The target is a bacterial hydrogenase nickel incorporation protein, or possibly one domain of it, from a class of proteins that help deliver nickel to hydrogenases.

Target sequence: MHEASLMDSLMFAINQSARAHGAKRVKWVRVRIGAHCHLSAAHLQHHYDEAAAGTVAEGAQLEIIQDDNETSPHADIVVLDSLEIETD

The site combines helical surfaces, the start of a strand and adjoining loops. The binder is a 126-residue nanobody, numbered sequentially rather than by an antibody scheme.

Starting design: QVQLQESGGGLVQAGGSLTLSCAVSGLTSSIGAMGWFRQAPGKEREFVAAITSRSGRTYYTDSVKGRFTISRDNAKNTVFLQMNSLKPEDTAVYYCAARNLYNGGYYSREGRYDYWGQGTQVTVSS

Here is the predicted structure of the unmutated complex.
């Protein structure tokens, strides 16, 4: 259940950024999984595919970084690191 | 804005078939997905099926898999729900819904759909 909350937050960030930049498509997304999230890359990829369906971010290539810094202020969350968009 | 109008509902015997249509008008380029939801008397509205605009991927709730097919005609801005092998428990008001390209989240969540039709009644008699 908290995985769904993490995914909702990530998708909000992606879509908010895409809307702000007038993106027609999101091509690539880099995300960081905090050290305490206990979330595998495979689980994140699956949730992403479901949550992004029907949005500008559908089909974007997902680069997943497992951040092992346990003292990070982001250790408990999944963070949008960067994304690449297509505007035309 | 986007406007949606359903048609094709009616009374049908169990085991029968119906095709629902949803005409889409307005700013259709902003639509990322279309869905069908239904609400039976005394129950909450539930997800039935969805189709994504760009890739045409389809999704179904488990109780309709193999019996219902969602499809679209891009040239006419129309989305269809083919309902076969209908059962009395399929009796409900069926709603067409559309989602903006920038509205993320799971396709089965009704709160992620920005535009809704008025609904069309489907009644399946035993």
């Amino acid at each position: 259940m908290h995985e769904a909350s993490l995914m909702d937050s990530l998708m909000f960030a992606i879509n908010q950024s895409a809307r702000a930049h007038g993106a027609k498509r999101v091509k690539w997304v880099r995300v960081r999984i905090g050290a305490h999230c206990h979330l595998s890359a495979a689980h994140l990829q699956h949730h992403y595919d479901e949550a992004a369906a029907g949005t500008v971010a559908e089909g974007a290539q997902l680069e997943i970084i497992q951040d092992d810094n346990e003292t990070s202020p982001h250790a408990d969350i999944v963070v949008l690191d960067s994304l690449e968009i297509e505007t035309d | 804005q986007v406007q949606l109008q359903e048609s094709g509902g009616g009374l049908v015997q169990a085991g029968g078939s119906l095709t629902l249509s949803c005409a889409v008008s307005g700013l259709t380029s902003s639509i990322g997905a279309m869905g069908w939801f239904r609400q039976a008397p005394g129950k909450e509205r539930e997800f039935v099926a969805a189709i994504t605009s760009r890739s045409g991927r389809t999704y179904y709730t488990d109780s309709v898999k193999g019996r219902f097919t969602i499809s679209r005609d891009n040239a006419k801005n129309t989305v269809f729900l083919q309902m076969n092998s209908l059962k009395p428990e399929d009796t409900a008001v069926y709603y067409c819904a559309a989602r903006n390209l920038y509205n993320g989240g799971y396709y089965s969540r009704e709160g992620r759909y920005d535009y809704w039709g008025q609904g069309t009644q489907v009644t399946v008699s035993s």

Initially, the binder's CDR2 meets target K24, A53, G54 and E58. Its CDR3 spans the target's A18–A23 stretch and residues from H47 to V56, and forms salt bridges with target D8. All structures and binding effects here, however plausible, are computed rather than measured. Each round alters the reference, meaning the best design so far.

## Round 1: L101M

L101M in CDR3 leaves predicted binding essentially unchanged. Methionine keeps the backbone hydrogen bond to target V56 but loses leucine's packing against target T55 and V56. Binder R54 also gives up its bond to the target's K24 backbone and approaches the like-charged R25. The position seems to tolerate either hydrophobic chain, and the starting design remains the reference.

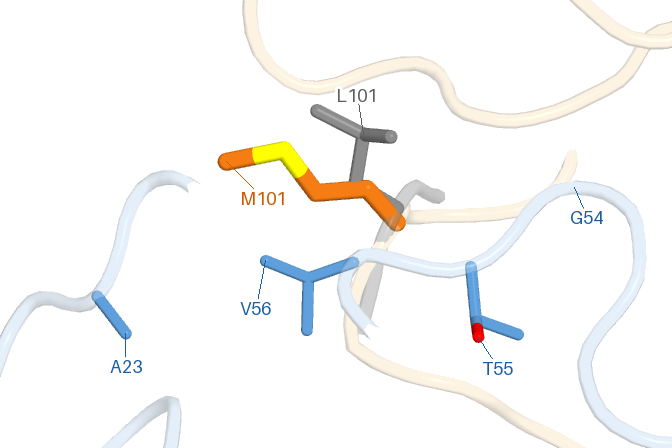
L101M near target T55 and V56, with the old side chain gray, the new one orange and target residues blue. Each close-up shows one of several predicted models, with close polar atoms joined by dashes; the description keeps to bonds found in a majority of the models.

## Round 2: R54Y

With R54Y in CDR2, the modelled interface deteriorates sharply. Arginine donates a hydrogen bond to the target's K24 backbone, and tyrosine may lack the reach and flexibility to replace it. The variant cannot be placed reliably, so this is an inference.

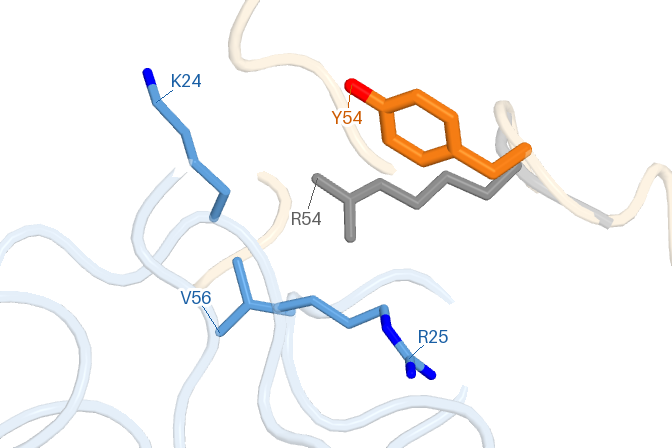
R54Y overlaid on the reference pose, beside target K24, R25 and V56.

## Round 3: T52H+Y102L

T52H+Y102L is computed to be highly unfavorable, and no dependable pose emerges. In the reference, CDR2's T52 rests against target A53 and G54, while CDR3's Y102 contacts target A18, R19 and V56 and hydrogen-bonds to the A23 backbone. Histidine may crowd the first spot, and leucine has neither ring nor hydroxyl for the second. Either could be responsible.

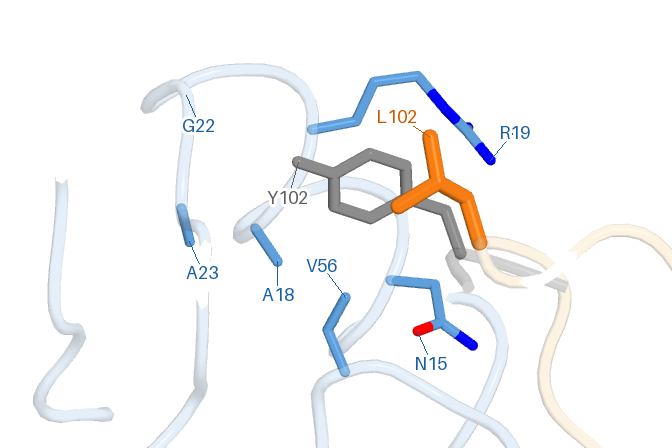
Y102L among target A18, R19, A23 and V56.

## Round 4: G104S

Predicted binding is improved by G104S in CDR3. Glycine only grazes target N15, A51 and T55, whereas serine hydrogen-bonds to N15, suggesting room for a small polar group. At target A53, binder R57 takes over packing from Y59, and Y107 replaces R99 as the backbone's hydrogen-bond partner. Binder G105 loses its backbone bond to target A51. The gain may reflect this whole rearrangement, and the variant becomes the reference.

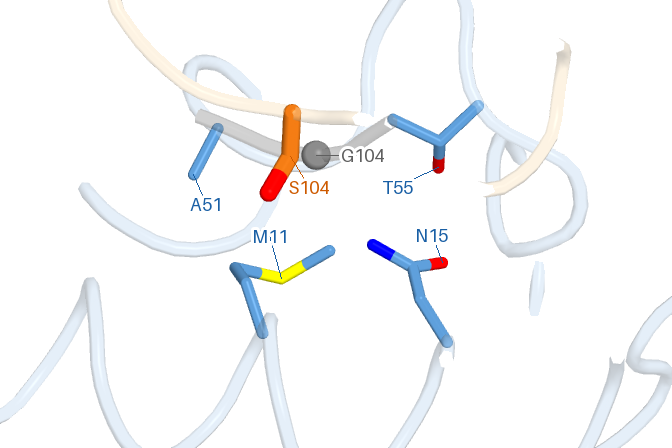
G104S beside target M11, N15, A51 and T55.

## Round 5: G32S

G32S in CDR1 greatly reduces predicted binding. The glycine makes only glancing contact with target G54, yet serine leaves the complex without a trustworthy arrangement. Perhaps space is tight, or the loop needs backbone angles that only glycine adopts easily.

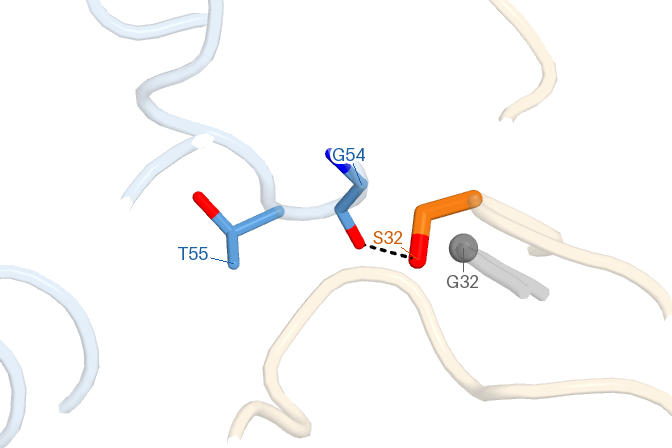
G32S near target G54 and T55.

## Round 6: G32H

The modelled interface deteriorates severely with G32H. Histidine puts a ring where glycine just brushes target G54, and the binder's placement becomes uncertain. Both crowding and backbone strain remain plausible.

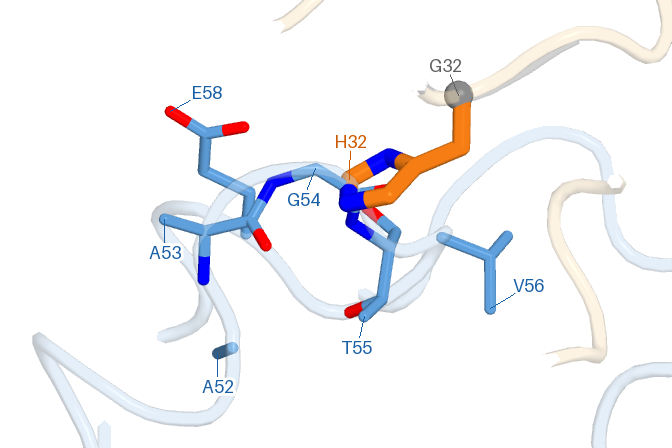
G32H overlaid on the reference pose, near target A53–V56 and E58.

## Round 7: G32D

G32D is computed to be strongly unfavorable, again without a reliable pose. Aspartate brings charge toward target G54, but neutral serine and bulky histidine fare badly too. The common problem appears to be having a side chain here at all, so glycine stays.

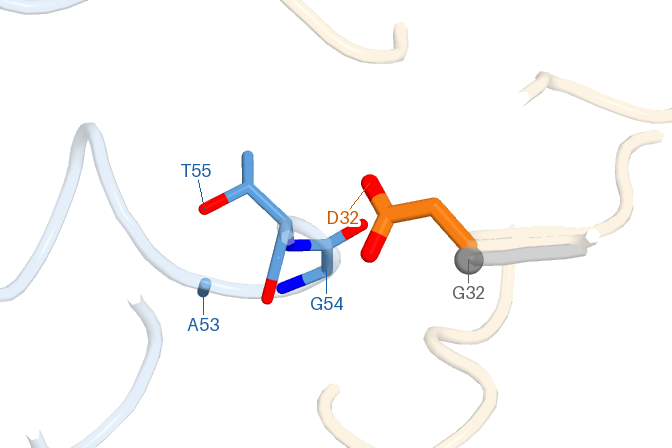
G32D overlaid on the reference pose, beside target A53, G54 and T55.

## Round 8: Y102Q+Y107G

Under Y102Q+Y107G, predicted binding is much reduced. Glutamine can hydrogen-bond but lacks the flat ring that Y102 lays against target A18, R19 and V56. Glycine removes the side chain linking Y107 to the target's A53 backbone and may loosen CDR3. No convincing complex results, and the two effects cannot be separated.

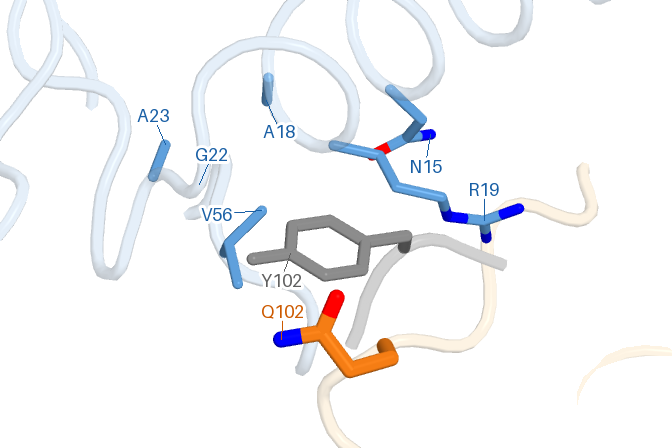
Y102Q among target A18, R19, A23 and V56.

## Round 9: L101M+N103E

The modelled interface improves with L101M+N103E. Methionine packs against target K24 and V56, where leucine used T55 and V56, and keeps the V56 backbone bond. CDR3 position 103 stays peripheral, its faint contacts moving from target N15 and T55 to G54 and T55. Binder R54 switches its hydrogen bond from the target's K24 backbone to that of E58, and S104 loses its bond to target N15.

L101M alone was neutral in an earlier background and N103E is untested alone, so neither earns sole credit. Both enter the reference.

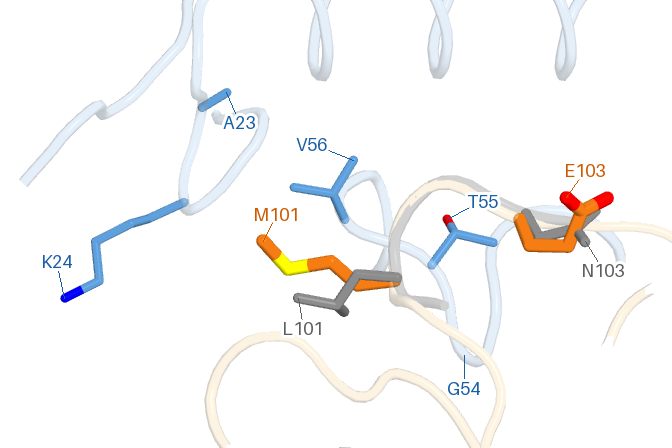
L101M+N103E near target K24, G54, T55 and V56.

## Round 10: S104R+Y107E

S104R+Y107E proves very unfavorable in the computation, which settles on no clear pose. Arginine may be too large where serine lightly touches target M11, N15, A51 and T55. Glutamate cannot donate Y107's hydrogen bond to the target's A53 backbone, and might be repelled by target D49 and E50. Their individual contributions are unknown.

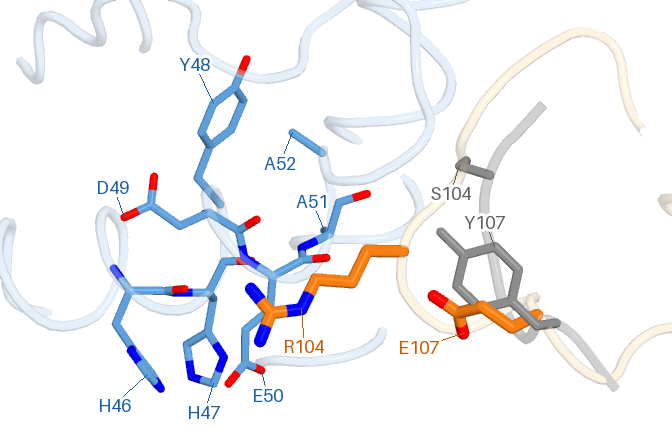
S104R+Y107E overlaid on the reference pose, along target H46–A52.

## Round 11: R54Y+Y102H

Predicted binding is drastically reduced by R54Y+Y102H, and the binder's position is left unresolved. Replacing R54 removes a positive charge near target R25, but also the arginine that contacts target E58 and bonds to its backbone. Histidine is shorter than Y102 and may not reach the target's A23 backbone. Since R54Y alone was already damaging, this says little about histidine.

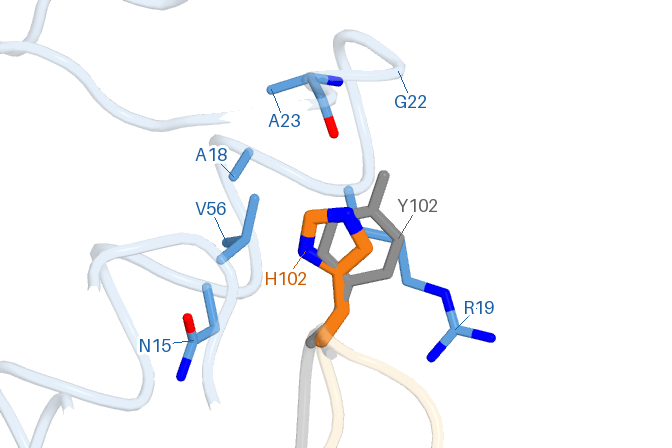
Y102H overlaid on the reference pose, among target A18, R19, A23 and V56.

## Round 12: S104V

S104V makes the modelled interface deteriorate markedly. Valine packs against target M11 and N15, which serine merely skims, but the binder shifts and its R57 loses contact with target A53. The branched side chain probably needs more room than is available, so new local packing disturbs the wider fit.

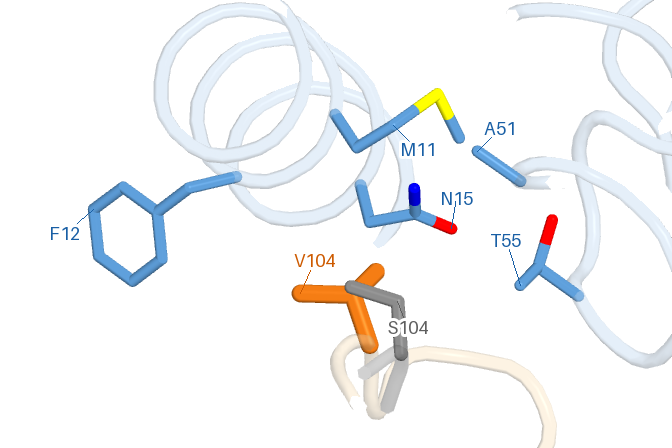
S104V beside target M11, F12 and N15.

## Round 13: S55Y+E103L

With S55Y+E103L, predicted binding is heavily reduced. CDR2's S55 hydrogen-bonds to target E58, whereas tyrosine packs against it and bonds to target R25. Leucine, like E103, hardly engages the target.

The pose shifts. Binder R57 gains a salt bridge to target E58, and binder Y59 and Y106 pack against target A53 and E50, respectively. Lost are R54's bond to the target's E58 backbone and the R57 and Y107 contacts with target A53. The new contacts apparently fail to compensate, though neither substitution can be singled out.

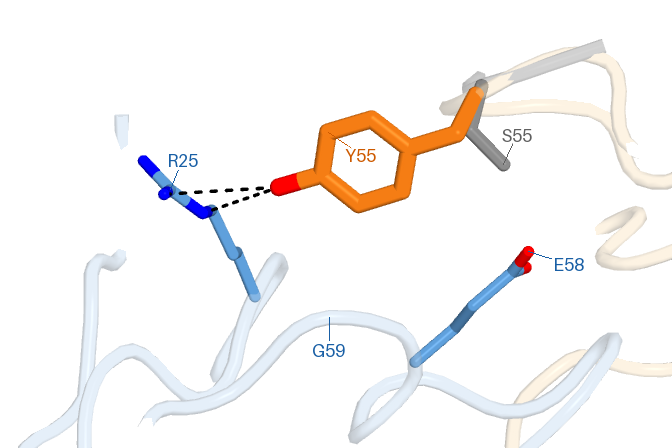
S55Y beside target R25 and E58, with the old binder overlaid on the new pose.

## Round 14: Y107F

Y107F in CDR3 is computed to be favorable. Removing the hydroxyl eliminates the hydrogen bond to the target's A53 backbone, leaving the ring only lightly touching that residue. The contacts do not explain the gain, but the hydroxyl is evidently dispensable in the model. This variant becomes the reference.

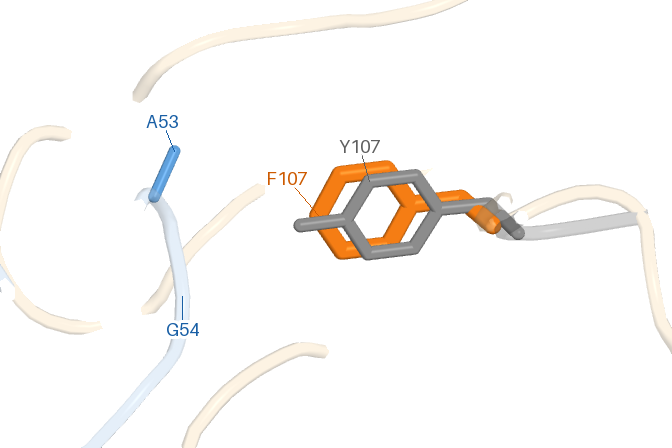
Y107F next to target A53 and G54.

## Round 15: Y102E

The modelled interface deteriorates dramatically with Y102E. Tyrosine's packing against target A18, R19 and V56 and its A23 backbone bond disappear, and glutamate finds no stable partner in a different pose. Despite the nearby target arginine, this patch seems to favor a ring and a hydrogen-bond donor over negative charge.

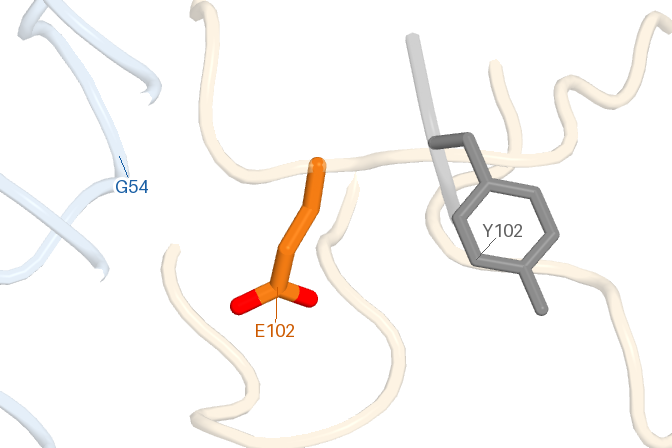
Y102E near target G54, with the old binder overlaid on the new pose.

## Round 16: M101G

M101G reduces predicted binding by a wide margin. The binder adopts another pose, losing both methionine's packing against target K24 and V56 and the V56 backbone bond. Glycine could form that bond in principle, so a substantial side chain, whether leucine or methionine, probably holds the backbone in place.

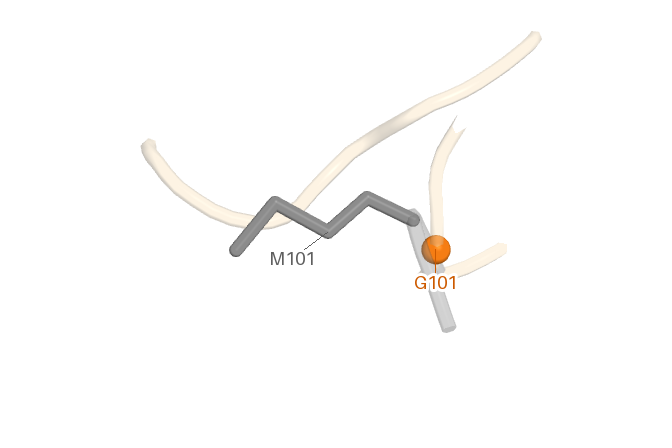
M101G with the old binder overlaid on the new pose, and no target residue close enough to draw.

## Round 17: N100F+Y102R

N100F+Y102R is computed to be deeply unfavorable and yields no credible pose. CDR3's N100 only brushes target R19, and phenylalanine adds bulk there. Arginine replaces the ring spanning target A18, R19 and V56 with a charge that R19 could repel. The result fits the other Y102 replacements, although N100F may contribute.

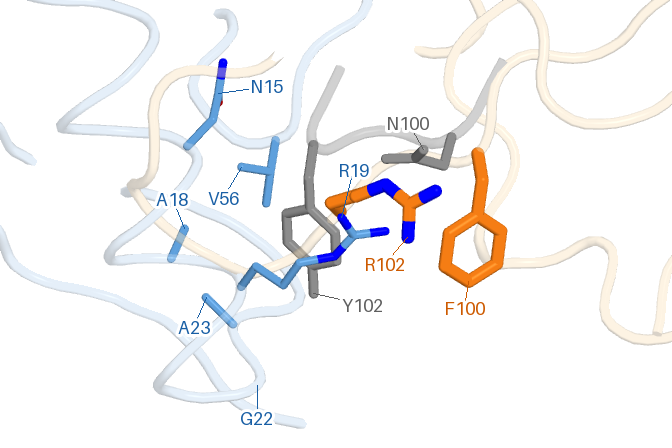
N100F+Y102R overlaid on the reference pose, near target A18, R19, A23 and V56.

## What the target wants

The best design is the round 14 reference, carrying L101M+N103E+G104S+Y107F. Its predicted binding is greatly improved over the start, and its interface is modelled with moderate confidence.

Final design: QVQLQESGGGLVQAGGSLTLSCAVSGLTSSIGAMGWFRQAPGKEREFVAAITSRSGRTYYTDSVKGRFTISRDNAKNTVFLQMNSLKPEDTAVYYCAARNMYESGYFSREGRYDYWGQGTQVTVSS

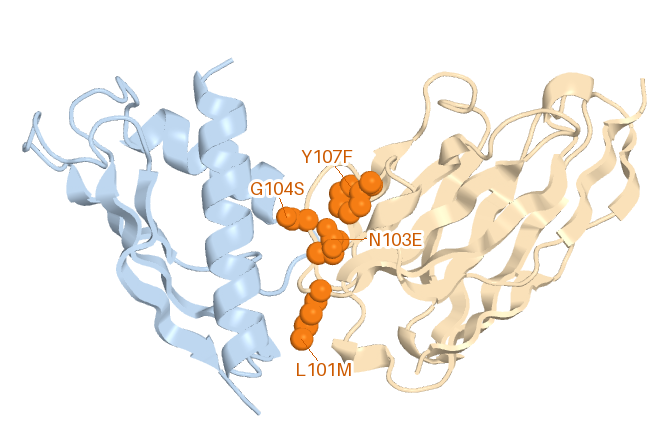
The final complex, with the target pale blue, the binder pale orange and side chains that differ from the start as orange spheres.

The predictions favor an interface carried by CDR3 positions 101 and 102. Position 101 wants a sizeable hydrophobic side chain and a backbone bond to target V56. Position 102 wants tyrosine, covering target A18, R19 and V56 and bonding to the A23 backbone. In CDR2, T52 rests on target A53 and G54, R57 on A53, and R54 and S55 hydrogen-bond to target E58. R54 is preferred over tyrosine despite lying against target R25.

Around this core, the models favor glycine at binder position 32, a small serine at 104 and phenylalanine at 107, with glutamate at 103 supported only alongside M101. They argue against adding a side chain at 32, branching at 104, stripping 101 to glycine or replacing Y102, and against extra contacts that displace the binder from its pose.